The target is a bacterial GIY-YIG domain-containing protein, or possibly one domain of it: MNSYFVYIVRCSDEAYYTGITNDIDRRISEHNFGIDSKCFTFKRRPVELVYSEYFSNVKDAISMEKRIKGWTRKKKEALIKGDFEELVRLSKKGSHTSTGSV

The starting binder was a nanobody (VHH): EVQLVESGGGLVQAGGSLRLSCAASGFTISDKYNYWYRQAPGKEREWVAAINYDGRTLYADSVKGRFTISRDNSKNTVYLQMNSLKPEDTAVYYCNVPPDPYDDIRGSYWGQGTQVTVSS

This is the structural model for those sequences.
């Protein structure tokens, strides 16, 4: 398989779930069908795809999926909206809002 | 050695039917999640159908109502009954067994494929 996707679904309770797959349409169908009763999404169906990103390299996809899983809700929402300036801002530590000005 | 061997492909006129078989050896399929995929020339491989270990089935929208996936545990074999075939169904059909549910990235067993050609 040469195609990999990192994705986020929004659950019925507004929770987000981050996953990885080689077939996004099938995977969303599987979540809503409930193939694994122990999956986070099982009791939170239906789910809606809100983000996906294509990768040709499986290691890059796995790395990105692990990174996104560790993000706060606000960072995930910034990613979903494509608001990269907000995403960068949310990732900073202890930055100044302005240099000596009000 | 783990093997999946597809068979039953061939040339058929539009509107016709074929039944594909996927015989597994080296492991038992009764507790596995099983897929059929297909790949047309110059296109990406696409999912067609799935059967869960408890017998529940899922289908891609393009084949829903025309294709039926089934399993015979006594023969360690998965089937794909294809009815009302269209030229768009022309592809190599692959059987696939992932190691675990939701683990289609780290490795799966794949068959060699069987050719289905639907003439208009």
């Amino acid at each position: 398989m040469n195609s990999y996707f990192v994705y986020i679904v929004r659950c019925s309770d507004e929770a987000y779930y981050t996953g990885i797959t080689n077939d996004i349409d099938r995977r969303i169908s599987e979540h809503n069908f409930g193939i694994d009763s122990k999956c986070f999404t099982f009791k939170r169906r239906p789910v809606e795809l809100v983000y996906s990103e294509y990768f040709s390299n499986v290691k890059d996809a796995i790395s990105m999926e692990k990174r996104i899983k560790g993000w706060t809700r606000k960072k995930k929402e910034a990613l979903i909206k494509g608001d990269f300036e907000e995403l960068v801002r949310l990732s900073k530590k202890g930055s100044h809002t302005s240099t000596g000005s009000v | 050695e783990v093997q999946l061997v597809e068979s039953g492909g061939g040339l058929v006129q539009a509107g016709g039917s074929l039944r594909l078989s996927c015989a597994a050896s080296g492991f038992t399929i009764s507790d596995k999640y099983n897929y059929w995929y297909r790949q047309a020339p110059g296109k990406e491989r696409e999912w067609v159908a799935a059967i869960n270990y408890d017998g529940r089935t899922l289908y891609a929208d393009s084949v829903k109502g025309r294709f039926t996936i089934s399993r015979d545990n006594s023969k360690n074999t998965v089937y794909l009954q294809m009815n009302s075939l269209k030229p768009e169904d022309t592809a190599v059909y692959y059987c696939n067994v992932p190691p675990d549910p939701y683990d289609d990235i780290r490795g799966s067993y794949w068959g060699q494929g069987t050719q289905v050609t639907v003439s208009s």

Numbering runs sequentially along each chain, not by an antibody scheme. The site centred on a target helix carrying R26, R27, S29, E30 and F33. On one side lay a loop with I35, D36 and F42, and on the other Y4, I20, T21 and N22. The binder's CDR1 and CDR2 met the helix and loop, while CDR3 reached across the site.

All structures and outcomes here were computed, not measured, with each change judged by how a structure prediction model rated the interface. Each mutant was made from, and compared with, the best design so far, called the reference.

## Mutant 1

Together, L58V, Y102W and D104N were predicted to improve binding. Binder V58 kept leucine's packing against target E30 and F33 and added S29 and I35, while binder R56 reached target F42. However, W102 lost tyrosine's broad contacts, and N104 gave up aspartate's salt bridges to target R26 and R27. These mixed changes did not clearly explain the gain. All three replacements entered the new reference.

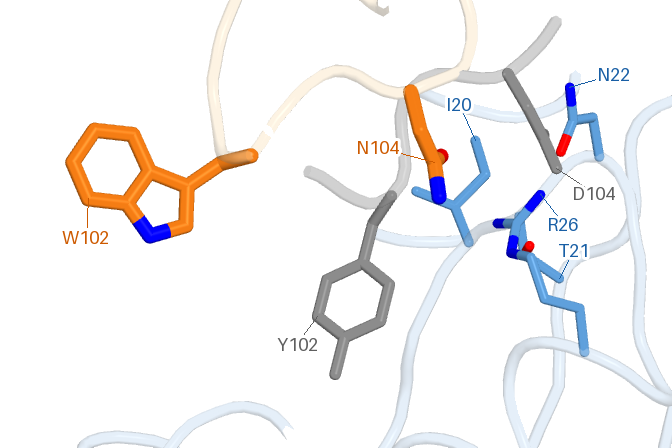
Y102W and D104N near target T21, N22 and R26, with the old binder laid onto the new pose, old side chains gray, new ones orange and target residues blue. Only one of the repeated predictions is pictured each time, with dashes for its possible hydrogen bonds; a bond that most other predictions lack is treated as absent in the text.

## Mutant 2

With Y33F, Y53R and V58I, predicted binding was greatly reduced. In the reference, binder Y33 and V58 rested against target I35, and Y53 hydrogen-bonded to target D36. The mutant could not be placed reliably, and no single replacement could be blamed.

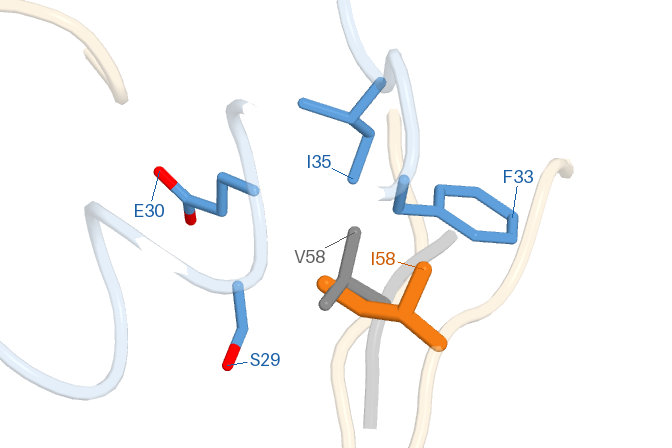
V58I beside target S29, E30, F33 and I35.

## Mutant 3

Computed binding went down sharply with N52Q, D54M and N104Q. Binder N52 had hydrogen-bonded to the backbone of target I35, a bond that the longer glutamine might misalign. The mutant's pose was too uncertain to check this.

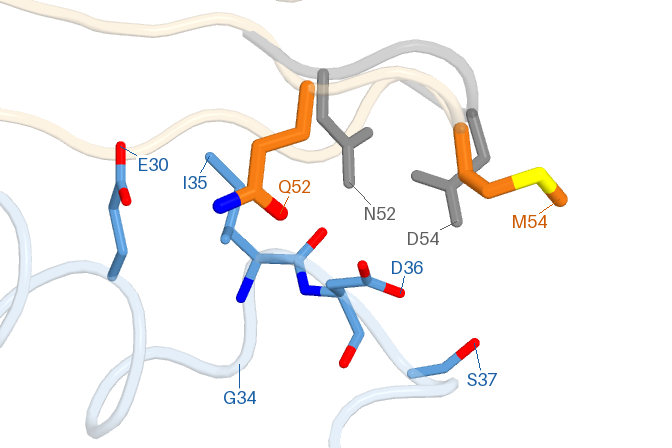
N52Q and D54M near target I35, D36 and S37, with the mutant laid onto the reference pose.

## Mutant 4

The combination of Y33W, Y53F and R106L was predicted to impair binding, and it yielded no dependable pose. Phenylalanine lacks the hydroxyl of binder Y53, which had bonded to target D36. The packing of Y33 against target I35, or of R106 against target V58, may also have suffered.

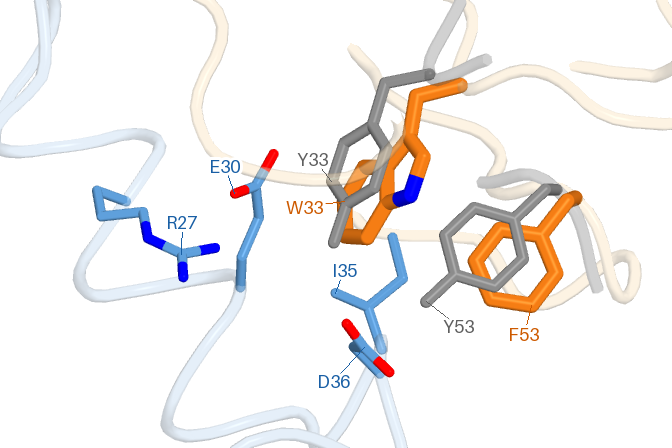
Y33W and Y53F with target R27, E30, I35 and D36.

## Mutant 5

A mutant carrying Y33M, R56V and N104Q was predicted to bind far more weakly. Binder R56 had lain against target I35 and F42. Valine may be too short to span them, though no trustworthy pose emerged to show it.

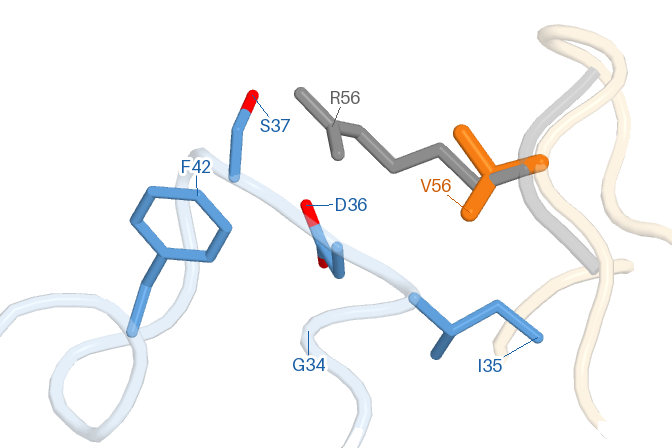
R56V near target I35 and F42.

## Mutant 6

Predicted binding fell steeply with V58N, I105L and R106M, and the binder's placement became uncertain. V58N put a polar amide where valine had met the target's hydrophobic F33 and I35. The other replacements altered residues touching target V58, so the cause remained open.

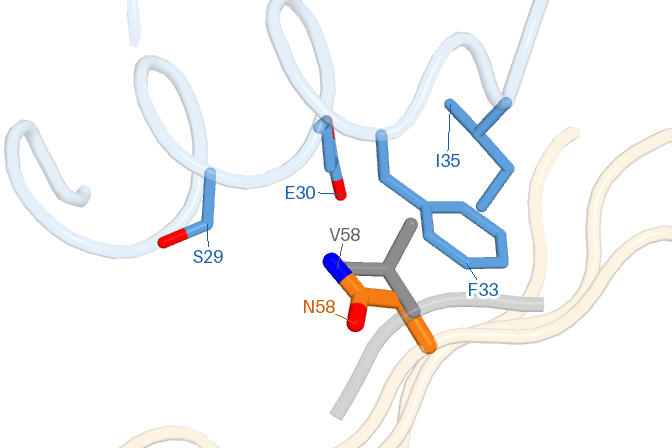
V58N among target S29, E30, F33 and I35.

## Mutant 7

Y33F, A50V and R106M reduced predicted binding. F33 still met target I35, V50 only grazed the target, and M106 kept arginine's contact with target V58. Elsewhere, binder V58 lost its packing against target E30, perhaps reflecting a small shift in fit.

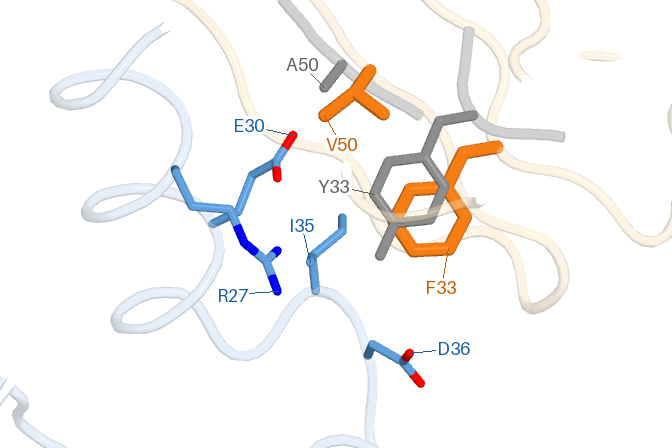
Y33F and A50V near target E30, I35 and D36.

## Mutant 8

Y33W, N52I and N104S were predicted to impair binding severely. Isoleucine cannot make the side-chain hydrogen bond that binder N52 offered target I35, and tryptophan might crowd the same spot. Without a reliable pose, both ideas stayed tentative.

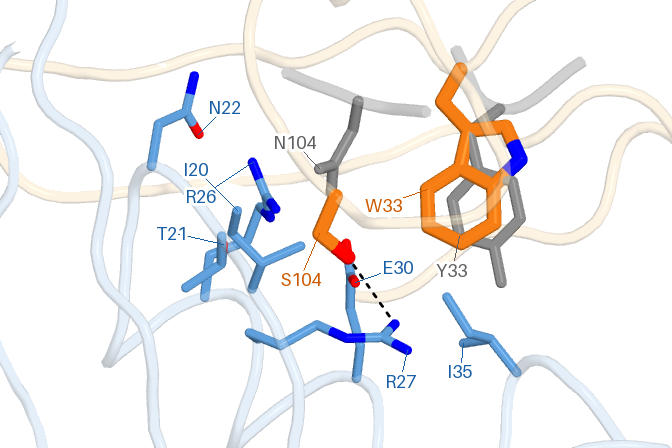
N104S and Y33W with target N22, R26, E30 and I35.

## Mutant 9

The single replacement D54T greatly reduced predicted binding and left the pose unresolved. Binder D54 had only brushed target I35 and S37, so its contacts did not explain the loss.

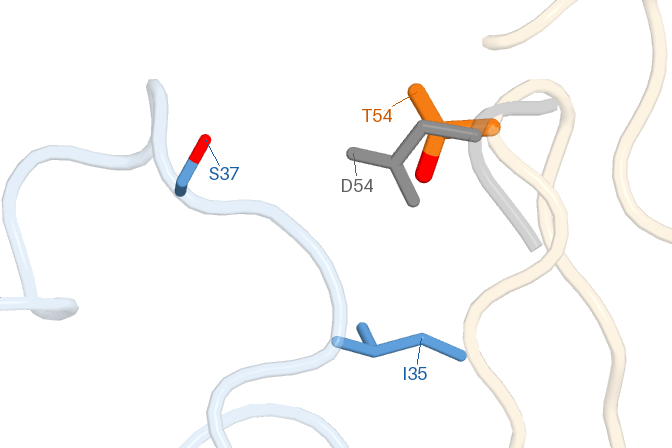
D54T beside target I35 and S37.

## Mutant 10

With N52K alone, the binder was predicted to bind much more weakly. Asparagine had both packed against target I35 and bonded to its backbone. A long, charged lysine probably could not reproduce that close fit, although its own placement was uncertain.

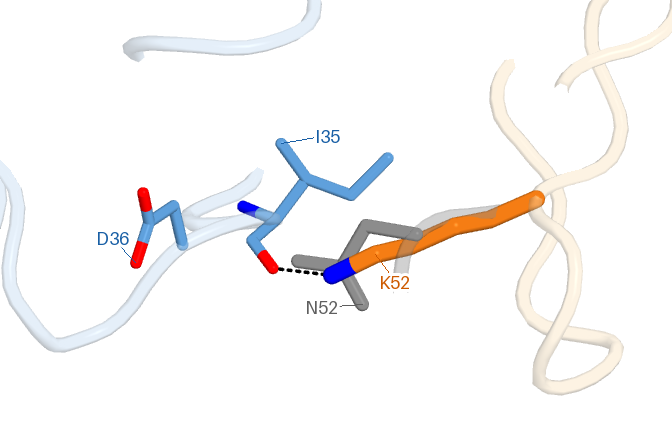
N52K next to target I35 and D36.

## Mutant 11

D54M sent computed binding far down. As with threonine, the mutant had no convincing pose, despite how little aspartate had touched the target. Aspartate often stabilizes turns, so binder D54 may have held CDR2 in shape.

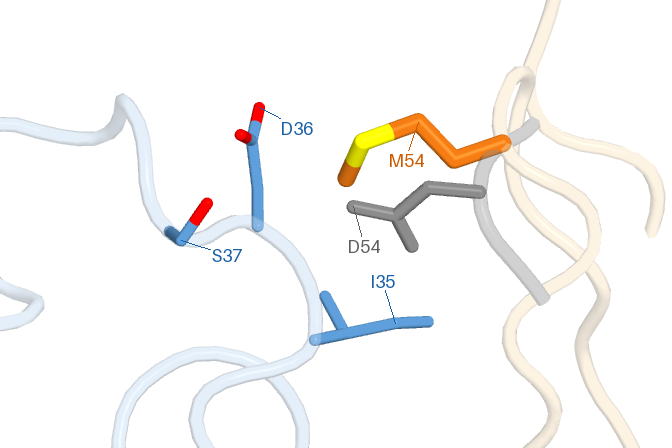
D54M near target I35, D36 and S37.

## Mutant 12

N104D, a return to the starting residue, was predicted to improve binding. Asparagine had merely skimmed target N22 and R26, whereas aspartate formed salt bridges with R26 and R27 and hydrogen bonds with T21 and N22. The two side chains are similar in size, so charge was the likely reason. Binder Y33 also gained a hydrogen bond to target D36, and binder Y35 and W102 gained packing against target E30 and R27, respectively. This became the reference, retaining L58V and Y102W.

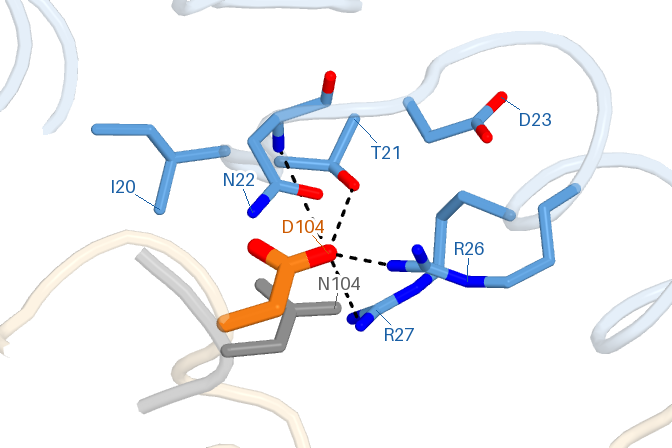
N104D with target T21, N22, R26 and R27.

## Mutant 13

Predicted binding was reduced by Y33M. Methionine preserved the packing against target I35 but lost tyrosine's hydrogen bond to D36, suggesting that hydrophobic contact was only part of this position's job.

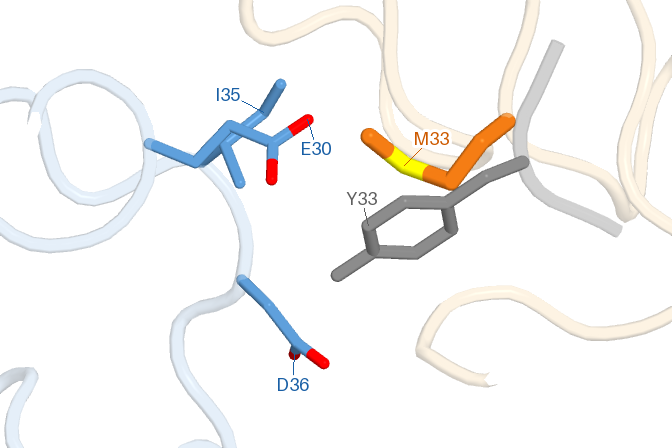
Y33M beside target E30, I35 and D36.

## Mutant 14

The D104S mutant was predicted to bind more weakly. Serine made only glancing contact with target N22, and aspartate's salt bridges and hydrogen bonds disappeared. So did the contacts that binder Y33, Y35 and W102 had gained in mutant 12, implying that D104 helped seat the wider interface.

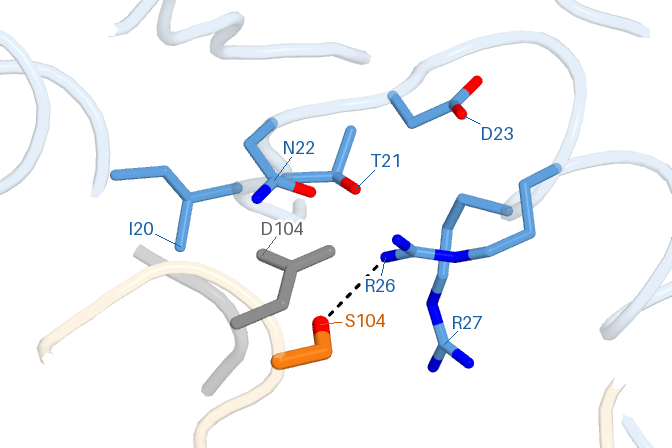
D104S near target T21, N22, R26 and R27.

## Mutant 15

Computed binding went up with I105W. Like isoleucine, tryptophan lay against target Y4, I20, V58 and I62, though it no longer touched T21 or N22. Its broad ring may have covered this hydrophobic patch more fully. The replacement was carried into the new reference.

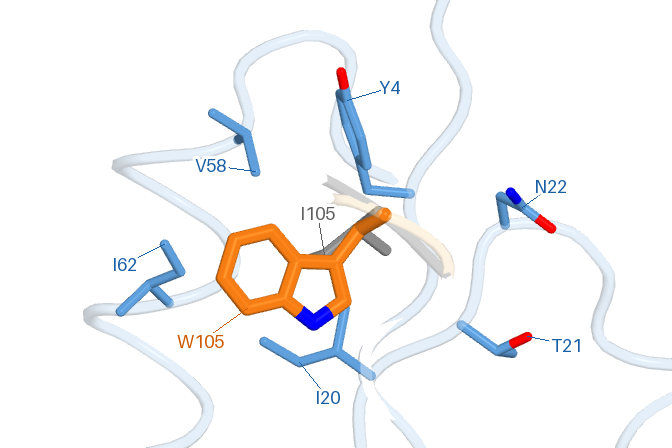
I105W against target Y4, I20, V58 and I62.

## Mutant 16

R56Y was predicted to impair binding greatly. Tyrosine kept arginine's contact with target I35 but not with F42, and binder V58 lost its packing against target E30. Arginine's flexible reach, or possibly its charge, seemed to suit this loop better than a rigid ring.

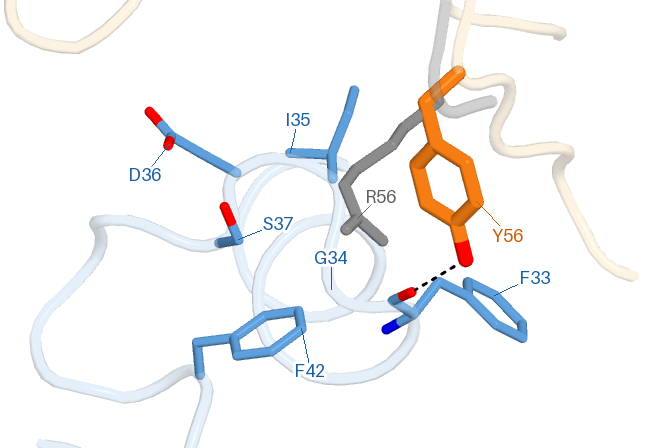
R56Y near target F33, I35 and F42.

## Mutant 17

Combining Y33L, N52S and R56K left predicted binding much reduced, with no clear pose. All three original residues had touched target I35. Shortening them together may have loosened the hold on that loop, and leucine cannot replace tyrosine's bond to target D36.

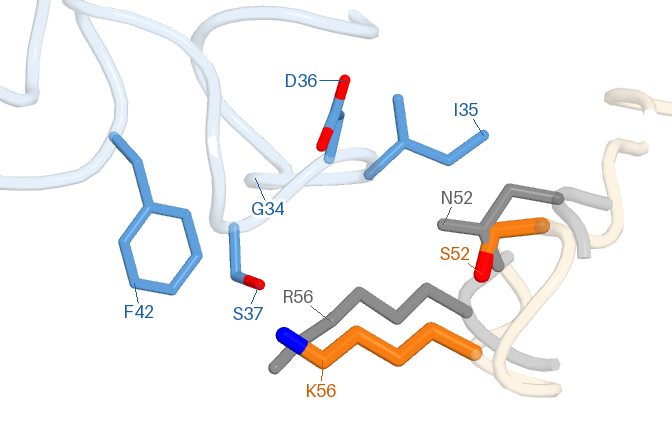
R56K and N52S with target I35, D36 and F42.

## Mutant 18

With Y35D, computed binding dropped heavily. Binder Y35 had packed against and hydrogen-bonded to target R26 and E30. The new contacts could not be established, but aspartate would remove the ring and bring a negative charge near E30.

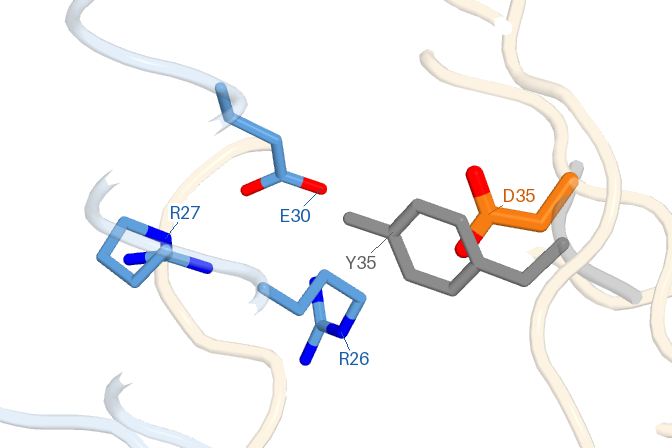
Y35D beside target R26, R27 and E30.

## Mutant 19

The A50N mutant was predicted to bind far more weakly and could not be positioned with confidence. Binder A50 had sat just within reach of target E30 and I35. There may have been little room for a larger, polar side chain.

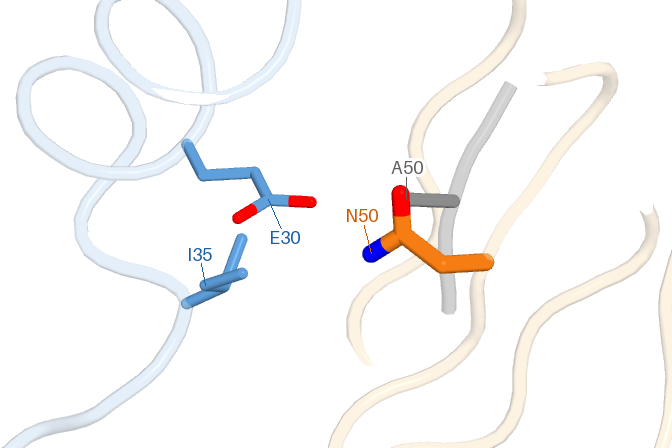
A50N near target E30 and I35.

## The final design and what the target favors

The best design was mutant 15, carrying L58V, Y102W and I105W relative to the start: EVQLVESGGGLVQAGGSLRLSCAASGFTISDKYNYWYRQAPGKEREWVAAINYDGRTVYADSVKGRFTISRDNSKNTVYLQMNSLKPEDTAVYYCNVPPDPWDDWRGSYWGQGTQVTVSS

Its predicted binding was greatly improved over the starting design, and the modelled interface was moderately confident. Binder W102 now lay against target R27, H31, I35, D36 and C39 and hydrogen-bonded to D36. L58V and Y102W were never tried separately, so their individual contributions remained unknown.

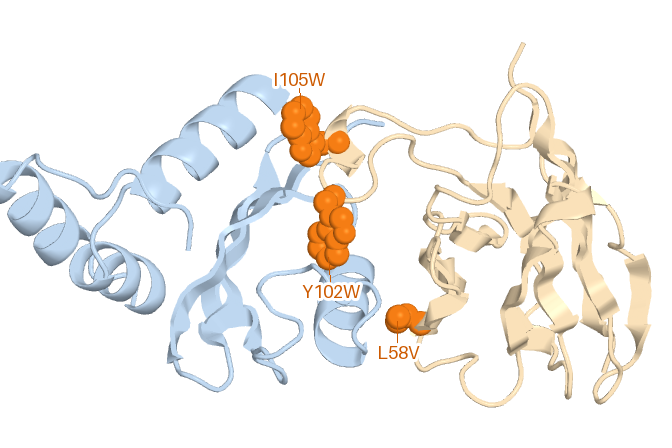
The whole final complex, with the target pale blue, the binder pale orange and side chains that differ from the start as orange spheres.

In CDR3, the predictions favor aspartate at binder position 104, facing target R26 and R27, and a large aromatic at 105, covering target Y4, I20, V58 and I62. Along the target helix, they favor binder Y35, which offers both a ring and a hydroxyl, and binder V58 and W102 as a pair. Around the target's I35 loop, they favor keeping binder Y33 and N52 for packing combined with hydrogen bonds, and the long R56 for its reach to target F42.

The predictions argue against neutral asparagine or serine at binder position 104, aspartate at 35, methionine at 33, lysine at 52 and tyrosine at 56. They also favor leaving binder A50 and D54 alone: both made little contact with the target, yet every mutant that changed either was predicted to bind more weakly.